The target was a bacterial protein containing a transcription regulator TrmB N-terminal domain, with this sequence: MNNDHAKPSMNQEIFKLGFGVETISVYLLCCGLTDQGAVISTKNLLGVWNGKPEALYEGIKILEERNILLKIISDLEDKSVYKLTDIKSWKP

Its site spanned helices and adjoining loops, and the binder was a nanobody that began as: QVQLVESGGGLVQAGGSLRLSCAASGSTSGIYLMGWYRQAPGKQRELVAVIFLGIMTFYADSVEGRSTISSDNAKNTVYLQLSSLKPEDTAVYYCNARTDSSESPGYAIDYWGQGTQVTVSS

The predicted pose of the binder on its target:
């Protein structure tokens, strides 16, 4: 999807939710994938993640719990697909 | 424990500039986010600018183009240069630093300074 004037998908409210460094990093990677027109999938995230996989999975879990990520396809354990949600759905 | 000391606030005429500084001391090795928030009377505290991992910067729309956050990566000090100041920039400006929480994985501990008053006269 192309944003008007190439506006990034990142919302600065992410910095107000008290997240640790790895959770914020997962969010920023999801934004990057979206901005490039790529699918936010566990596979794509693992391909760009340079930390321990467990920290990636924890970050995804936290973002789901706060309605920042929404799982839209759950075909296999490690092939889940997500989308970023609108700020209005985020749980503060 | 992290202690934050702000400086650089004061009274300035509209159109003027200020440079705010915040020095972090104590257990600073785990700080991954520093920045500035502000609170005007009767309003909620709002983000002004943050610097993530000492290099990635983000700005509120209200100060975009009129502010620059920078850091000395080795000194745990951040700076906020504000220019083209408007009366609506009048607020207490708070420095924030963030570390990971060992008790709540994936969450953080925020540290705050005492705040420095910025007053912009018309």
């Amino acid at each position: 999807m192309n944003n008007d004037h190439a506006k990034p998908s990142m919302n600065q409210e992410i910095f107000k939710l008290g997240f640790g460094v790895e959770t914020i990093s997962v969010y920023l990677l999801c934004c990057g994938l979206t901005d490039q027109g790529a699918v936010i999938s566990t596979k794509n995230l693992l391909g760009v993640w340079n930390g321990k996989p467990e920290a990636l999975y924890e970050g995804i879990k936290i973002l789901e719990e706060r309605n920042i990520l929404l799982k839209i396809i759950s075909d296999l354990e490690d092939k889940s697909v997500y989308k970023l949600t609108d700020i209005k759905s985020w749980k503060p | 424990q992290v202690q934050l000391v702000e400086s650089g606030g004061g009274l300035v005429q509209a159109g003027g500039s200020l440079r705010l500084s915040c020095a972090a001391s104590g257990s600073t090795s785990g700080i991954y986010l520093m920045g500035w928030y502000r609170q005007a009377p009767g309003k909620q505290r709002e983000l002004v600018a943050v610097i993530f991992l000492g290099i990635m910067t983000f700005y509120a729309d209200s100060v975009e183009g009129r502010s620059t956050i920078s850091s000395d990566n080795a000194k745990n000090t951040v700076y906020l240069q504000l220019s083209s100041l408007k009366p609506e920039d009048t607020a207490v400006y708070y420095c924030n630093a963030r570390t990971d929480s060992s008790e709540s994985p994936g969450y953080a501990i925020d540290y705050w300074g005492q705040g420095t008053q910025v007053t912009v006269s018309s």

Residues were numbered sequentially along each chain, not by an antibody scheme. All structures were predicted, and every effect came from comparing computed interfaces rather than from measurement.

At the outset, binder L33, L47, V50 and F58 surrounded target F15, while CDR1 and CDR3 met the target's G18–G20 loop and the helix after it. Each mutant was made from, and compared with, the best design so far, called the baseline.

The first mutant, D100N, replaced a CDR3 aspartate that hydrogen-bonded to the backbone of target V21. It seemed to enhance predicted affinity greatly and became the baseline. N100 kept that bond and added one to target E22, probably because a neutral amide can donate to a carboxylate that aspartate would repel.

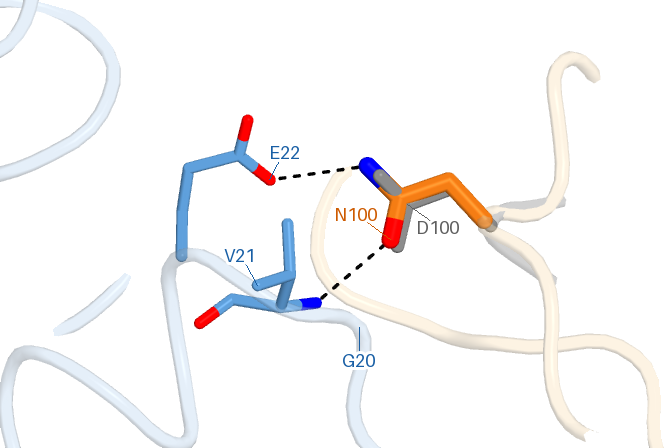
D100N beside target G20, V21 and E22, with the old side chain gray, the new one orange and target residues blue. In every panel, a dashed line is a polar contact in that particular model; the description keeps to bonds found in a majority of the models.

G106D replaced a CDR3 glycine whose backbone hydrogen-bonded to target T23 and the backbone of target G20. Our model suggested that it severely hindered recognition, and G106 stayed. D106 touched target I62 but lacked both bonds and sat near target E58, while binder N100 and Y107 lost their bonds to target E22 and R66. Charge repulsion and crowding plausibly displaced the loop.

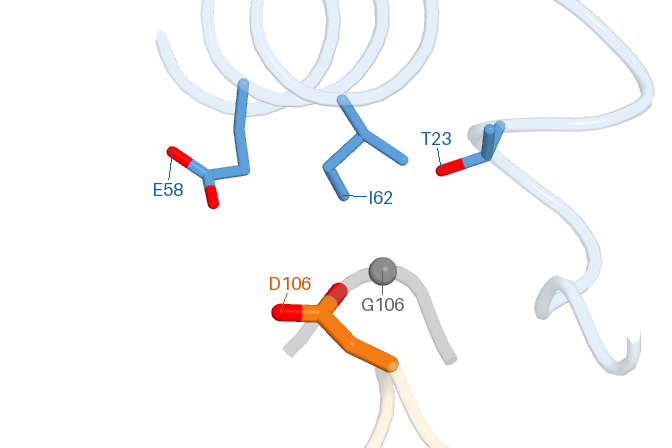
G106D with target T23, E58 and I62.

F58V and N100Y together replaced a CDR2 ring lying against target M10, F15 and L28 and the amide bonded to target V21 and E22. Relative to the baseline, the pair probably bound far worse, and it was dropped. The complex could not be modelled reliably, so the new contacts were unknown, and neither replacement could be blamed alone.

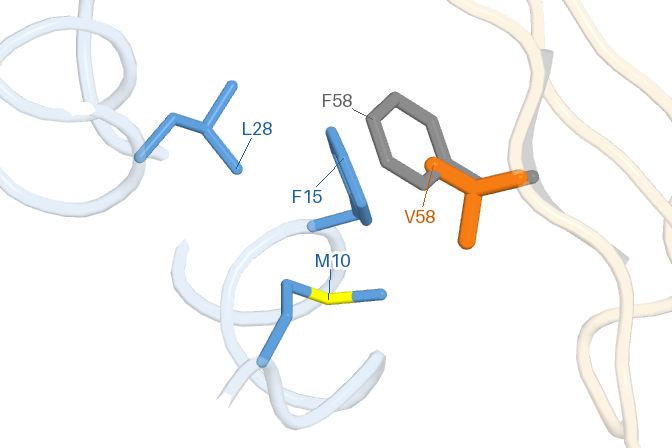
F58V with target M10, F15 and L28.

Y32E replaced a CDR1 tyrosine that rested on target G20 and V21 and hydrogen-bonded to the backbone of target F19. In this binder, it sharply reduced predicted binding and was discarded. E32 retained only the V21 contact, although binder R98 gained a bond to the F19 backbone. A flexible acid presumably covered this surface poorly compared with a flat ring.

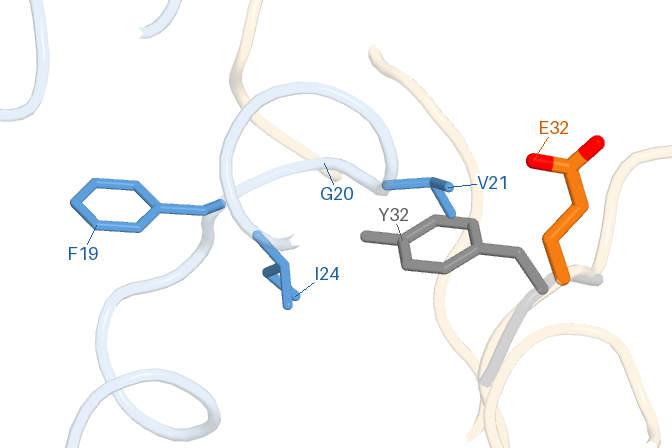
Y32E with target F19, G20, V21 and I24.

Y107T shortened a CDR3 residue that lay against target F19 and I62 and hydrogen-bonded to target R66. Against the baseline, it likely lost heavily on binding, and Y107 stayed. T107 made no lasting contact, and the bonds from binder G106 to target G20 and T23 and from binder N100 to target E22 disappeared. The tyrosine therefore appeared to brace the surrounding loop.

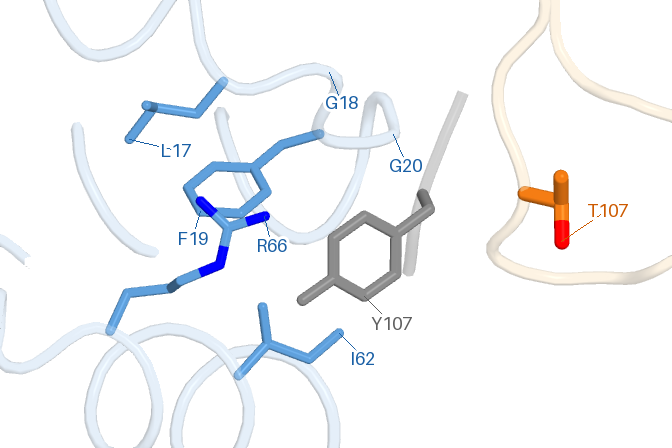
Y107T with target L17–G20, I62 and R66.

Y107M put methionine in place of the same tyrosine, next to target F19, I62 and R66. The result was a probable impairment, and it was not kept. M107 touched only F19, but the loop's other bonds survived. A long hydrophobic chain apparently did part of the ring's job, which threonine could not.

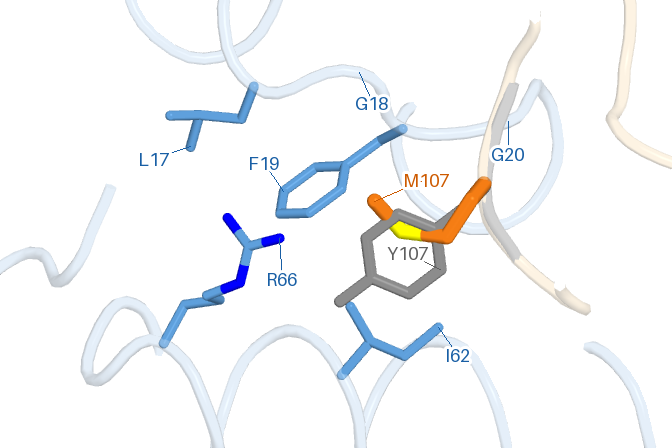
Y107M with target L17–G20, I62 and R66.

Y32L exchanged the tyrosine contacting target F19, G20 and V21 for leucine. It seemed to diminish predicted affinity and was set aside. L32 reached only V21, suggesting that hydrophobicity without a broad aromatic face was insufficient here.

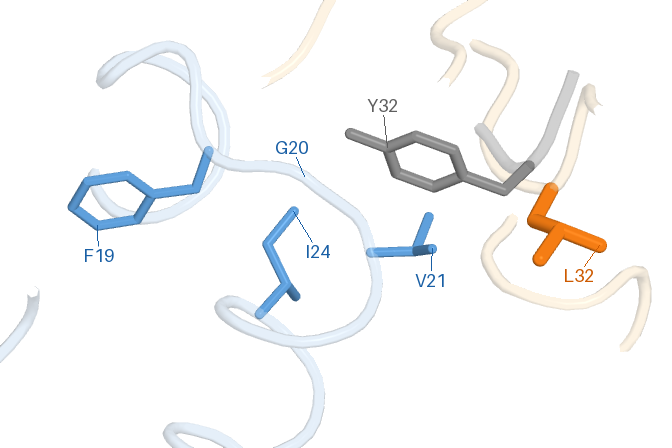
Y32L with target F19, G20, V21 and I24.

P105N replaced a CDR3 proline that grazed target E58 and I62. Our model suggested that it hindered recognition, so P105 remained. N105 found no stable partner, binder N100 lost both its bonds, and binder G106 lost its bond to target T23, although binder L47 and R98 gained contacts. Proline's rigidity may have held its neighbors in position.

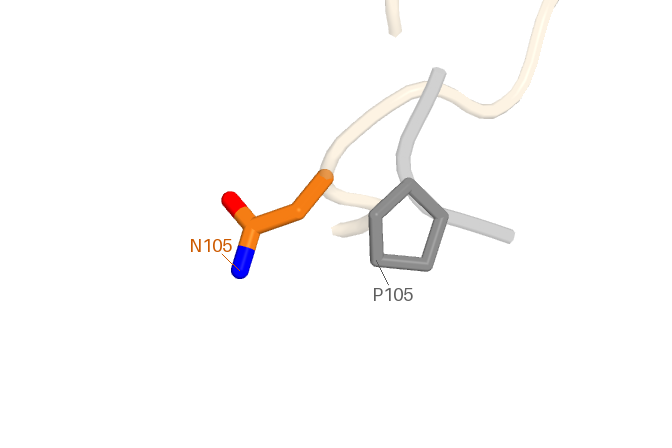
P105N, with no target residue near enough to be drawn.

Y59S trimmed a CDR2 residue that only brushed target Q12. It probably bound about as well as the baseline, which was retained. S59 made the same marginal contact, so the ring appeared to contribute little.

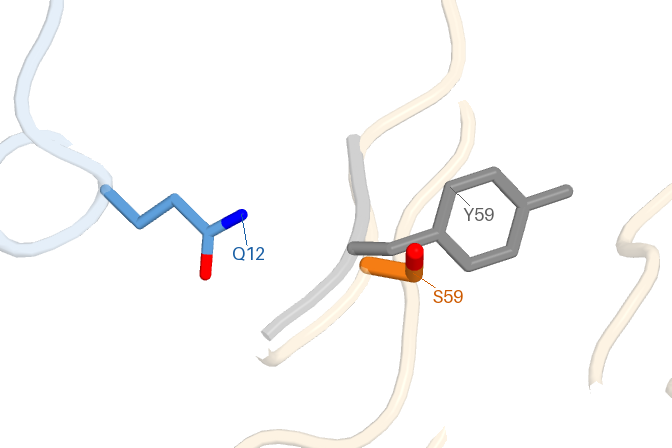
Y59S with target Q12.

N100I replaced the amide bonded to target E22 and the target V21 backbone. In this binder, it was predicted to reduce binding, and N100 stayed. I100 scarcely reached V21, binder G106 lost both backbone bonds, and binder Y107 left target F19, though binder R98 gained contacts. Isoleucine's side chain cannot hydrogen-bond, which likely cost CDR3 an anchor.

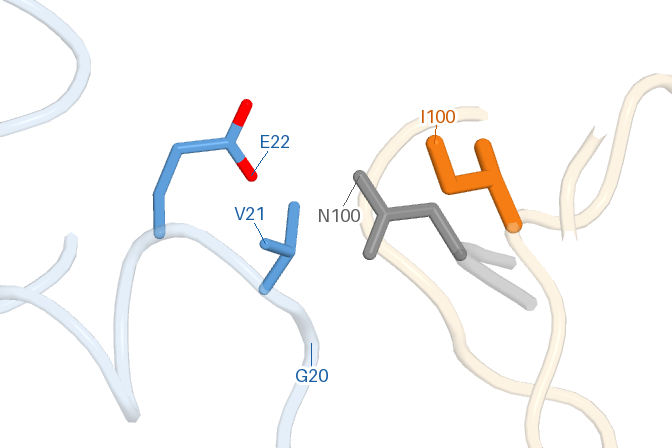
N100I with target G20, V21 and E22.

R98Q replaced a CDR3 arginine that hydrogen-bonded to the backbone of target F15. Against the baseline, it likely won on binding, and it was carried forward with D100N. Q98 lightly touched target F15, G18, F19 and I24. Binder Y37 and A108 settled against target K16 and G18, respectively, while binder Y107 lost its bond to target R66. A shorter, neutral side chain may have allowed closer seating near the target's lysine.

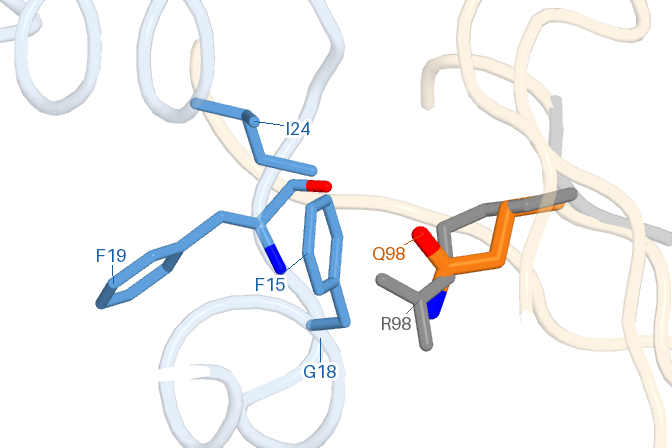
R98Q with target F15, G18, F19 and I24.

Y32F and T99V together altered the tyrosine contacting target F19, G20 and V21 and a CDR3 threonine with no persistent target contact. The result was a probable improvement, and both joined the baseline. F32 gave up the F19 backbone bond but covered target G20, V21 and I24, while V99 still had no stable partner. Binder L53 and F58 gained contacts with target V21 and L28, respectively. The tyrosine hydroxyl looked dispensable, but the gain could not be assigned to either replacement.

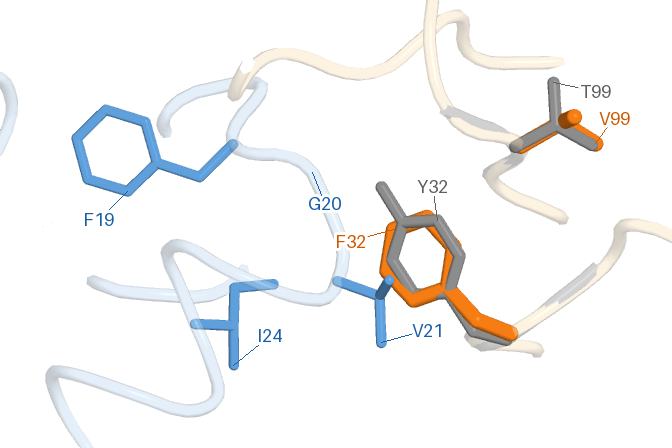
Y32F and T99V with target F19, G20, V21 and I24.

V50I enlarged a CDR2 residue resting on target F15. It seemed to leave predicted affinity intact, and V50 was retained. I50 still met F15, while neighboring contacts were traded: binder F52 gained that ring, for example, as binder L47 lost it. The patch apparently absorbed the extra carbon without net benefit.

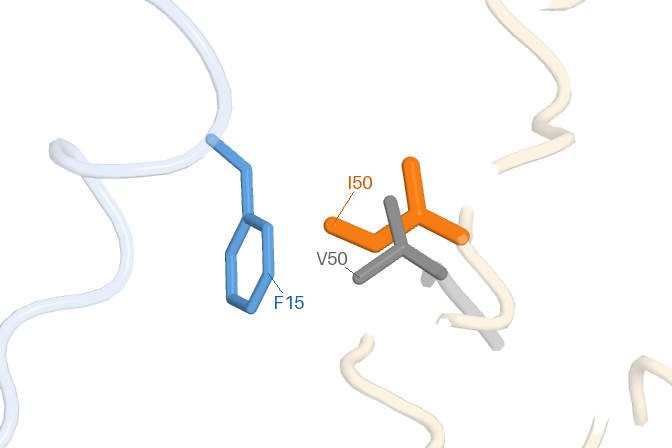
V50I with target F15.

G106T added a branched side chain to the glycine bonded to target G20 and T23. Our model suggested that it hindered recognition, and it was dropped. T106 kept the G20 bond and touched target I62, but the T23 bond was lost, as was that between binder N100 and target E22. Even an uncharged side chain seemed to disturb the loop's fit.

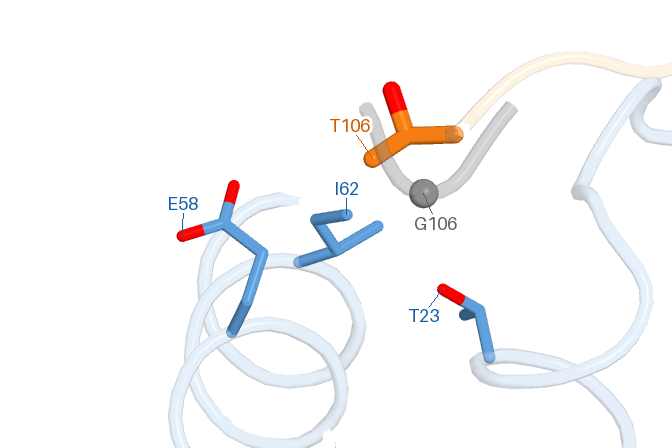
G106T with target T23, E58 and I62.

F32I and G106W replaced the ring covering target G20, V21 and I24 and the glycine bonded to target G20 and T23. Relative to the baseline, this mutant probably bound far worse, and it was discarded. I32 lost I24. W106 kept both backbone bonds and added contacts with target E22, A55, E58 and I62, while binder N100 lost its bond to target E22. The many new contacts did not explain the result, and the two replacements could not be separated.

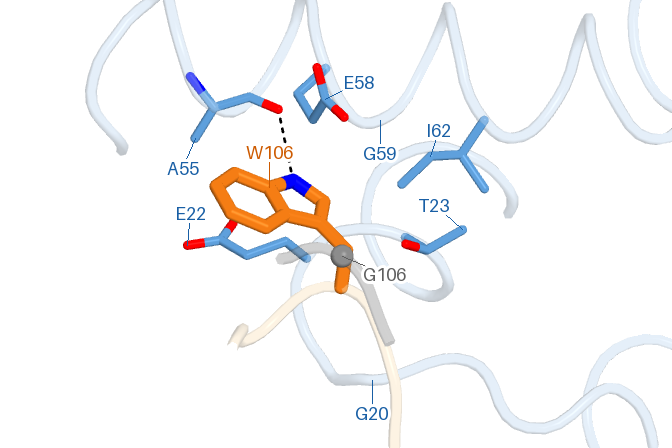
G106W with target G20, E22, T23, A55, E58, G59 and I62.

F32I was also paired with L33V, changing the ring on target G20, V21 and I24 and the adjacent CDR1 leucine on target F15. In this binder, the pair greatly reduced predicted binding and was not adopted. I32 again missed I24, and V33 still touched F15. Two smaller side chains may have left CDR1 loosely packed, though neither was tested alone.

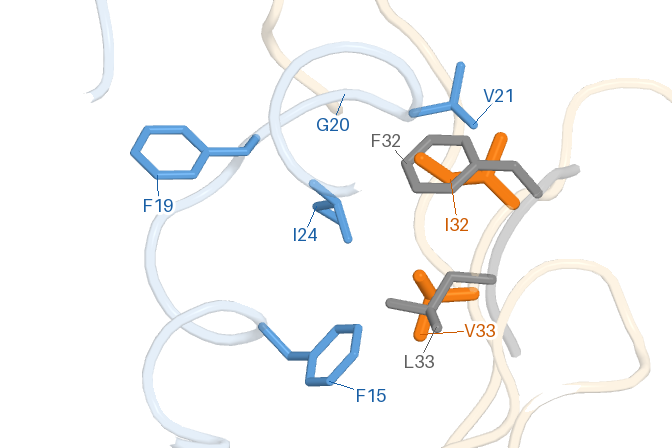
F32I and L33V with target F15, F19, G20, V21 and I24.

F32L changed only the ring lying over target G20, V21 and I24. Against the baseline, it likely lost on binding by a wide margin, so F32 stayed. L32 held only V21, and binder L53 lost its contact there, although binder A60 gained a backbone bond to target Q12. As with Y32L, the missing aromatic surface was the plausible cause.

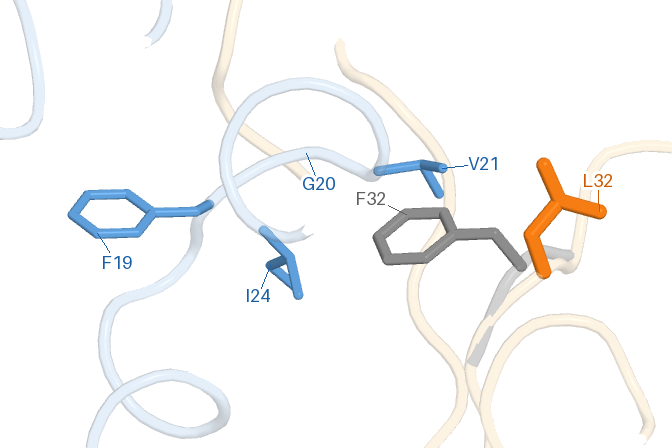
F32L with target F19, G20, V21 and I24.

The best design carried Y32F, R98Q, T99V and D100N. Its interface was modelled with confidence, and it was predicted to bind far better than the starting nanobody. Its sequence was: QVQLVESGGGLVQAGGSLRLSCAASGSTSGIFLMGWYRQAPGKQRELVAVIFLGIMTFYADSVEGRSTISSDNAKNTVYLQLSSLKPEDTAVYYCNAQVNSSESPGYAIDYWGQGTQVTVSS

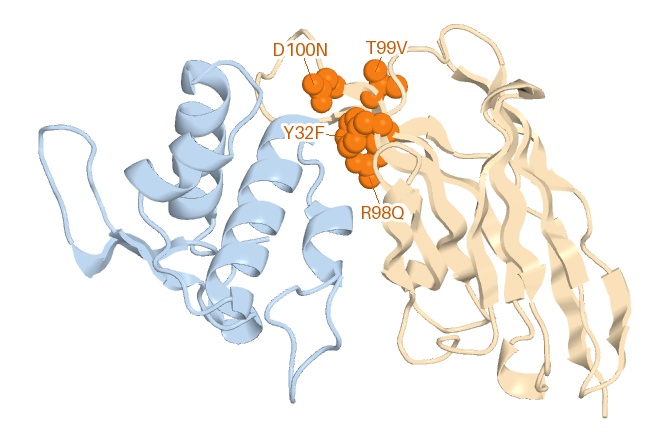
The final complex, with the target pale blue, the binder pale orange and side chains that differ from the start shown as orange spheres.

Overall, the predictions favored an aromatic ring at binder position 32 over target G20, V21 and I24, and a closely fitted CDR3. In that loop they preferred glutamine to arginine at 98, where it bonded to the target F15 backbone in the final model, and asparagine at 100 to bond with target V21 and E22. They also favored proline at 105, glycine at 106 for backbone bonds to target G20 and T23, and tyrosine at 107 against target F19 and I62. Hydrophobic binder residues L33, L47, V50, F52 and F58 covered the patch around target F15 and L28, although their individual roles were little tested, and V50I and Y59S were tolerated. The predictions disfavored acids near target E22 or E58, non-aromatic residues at binder positions 32 and 107, and every side chain tried at 106.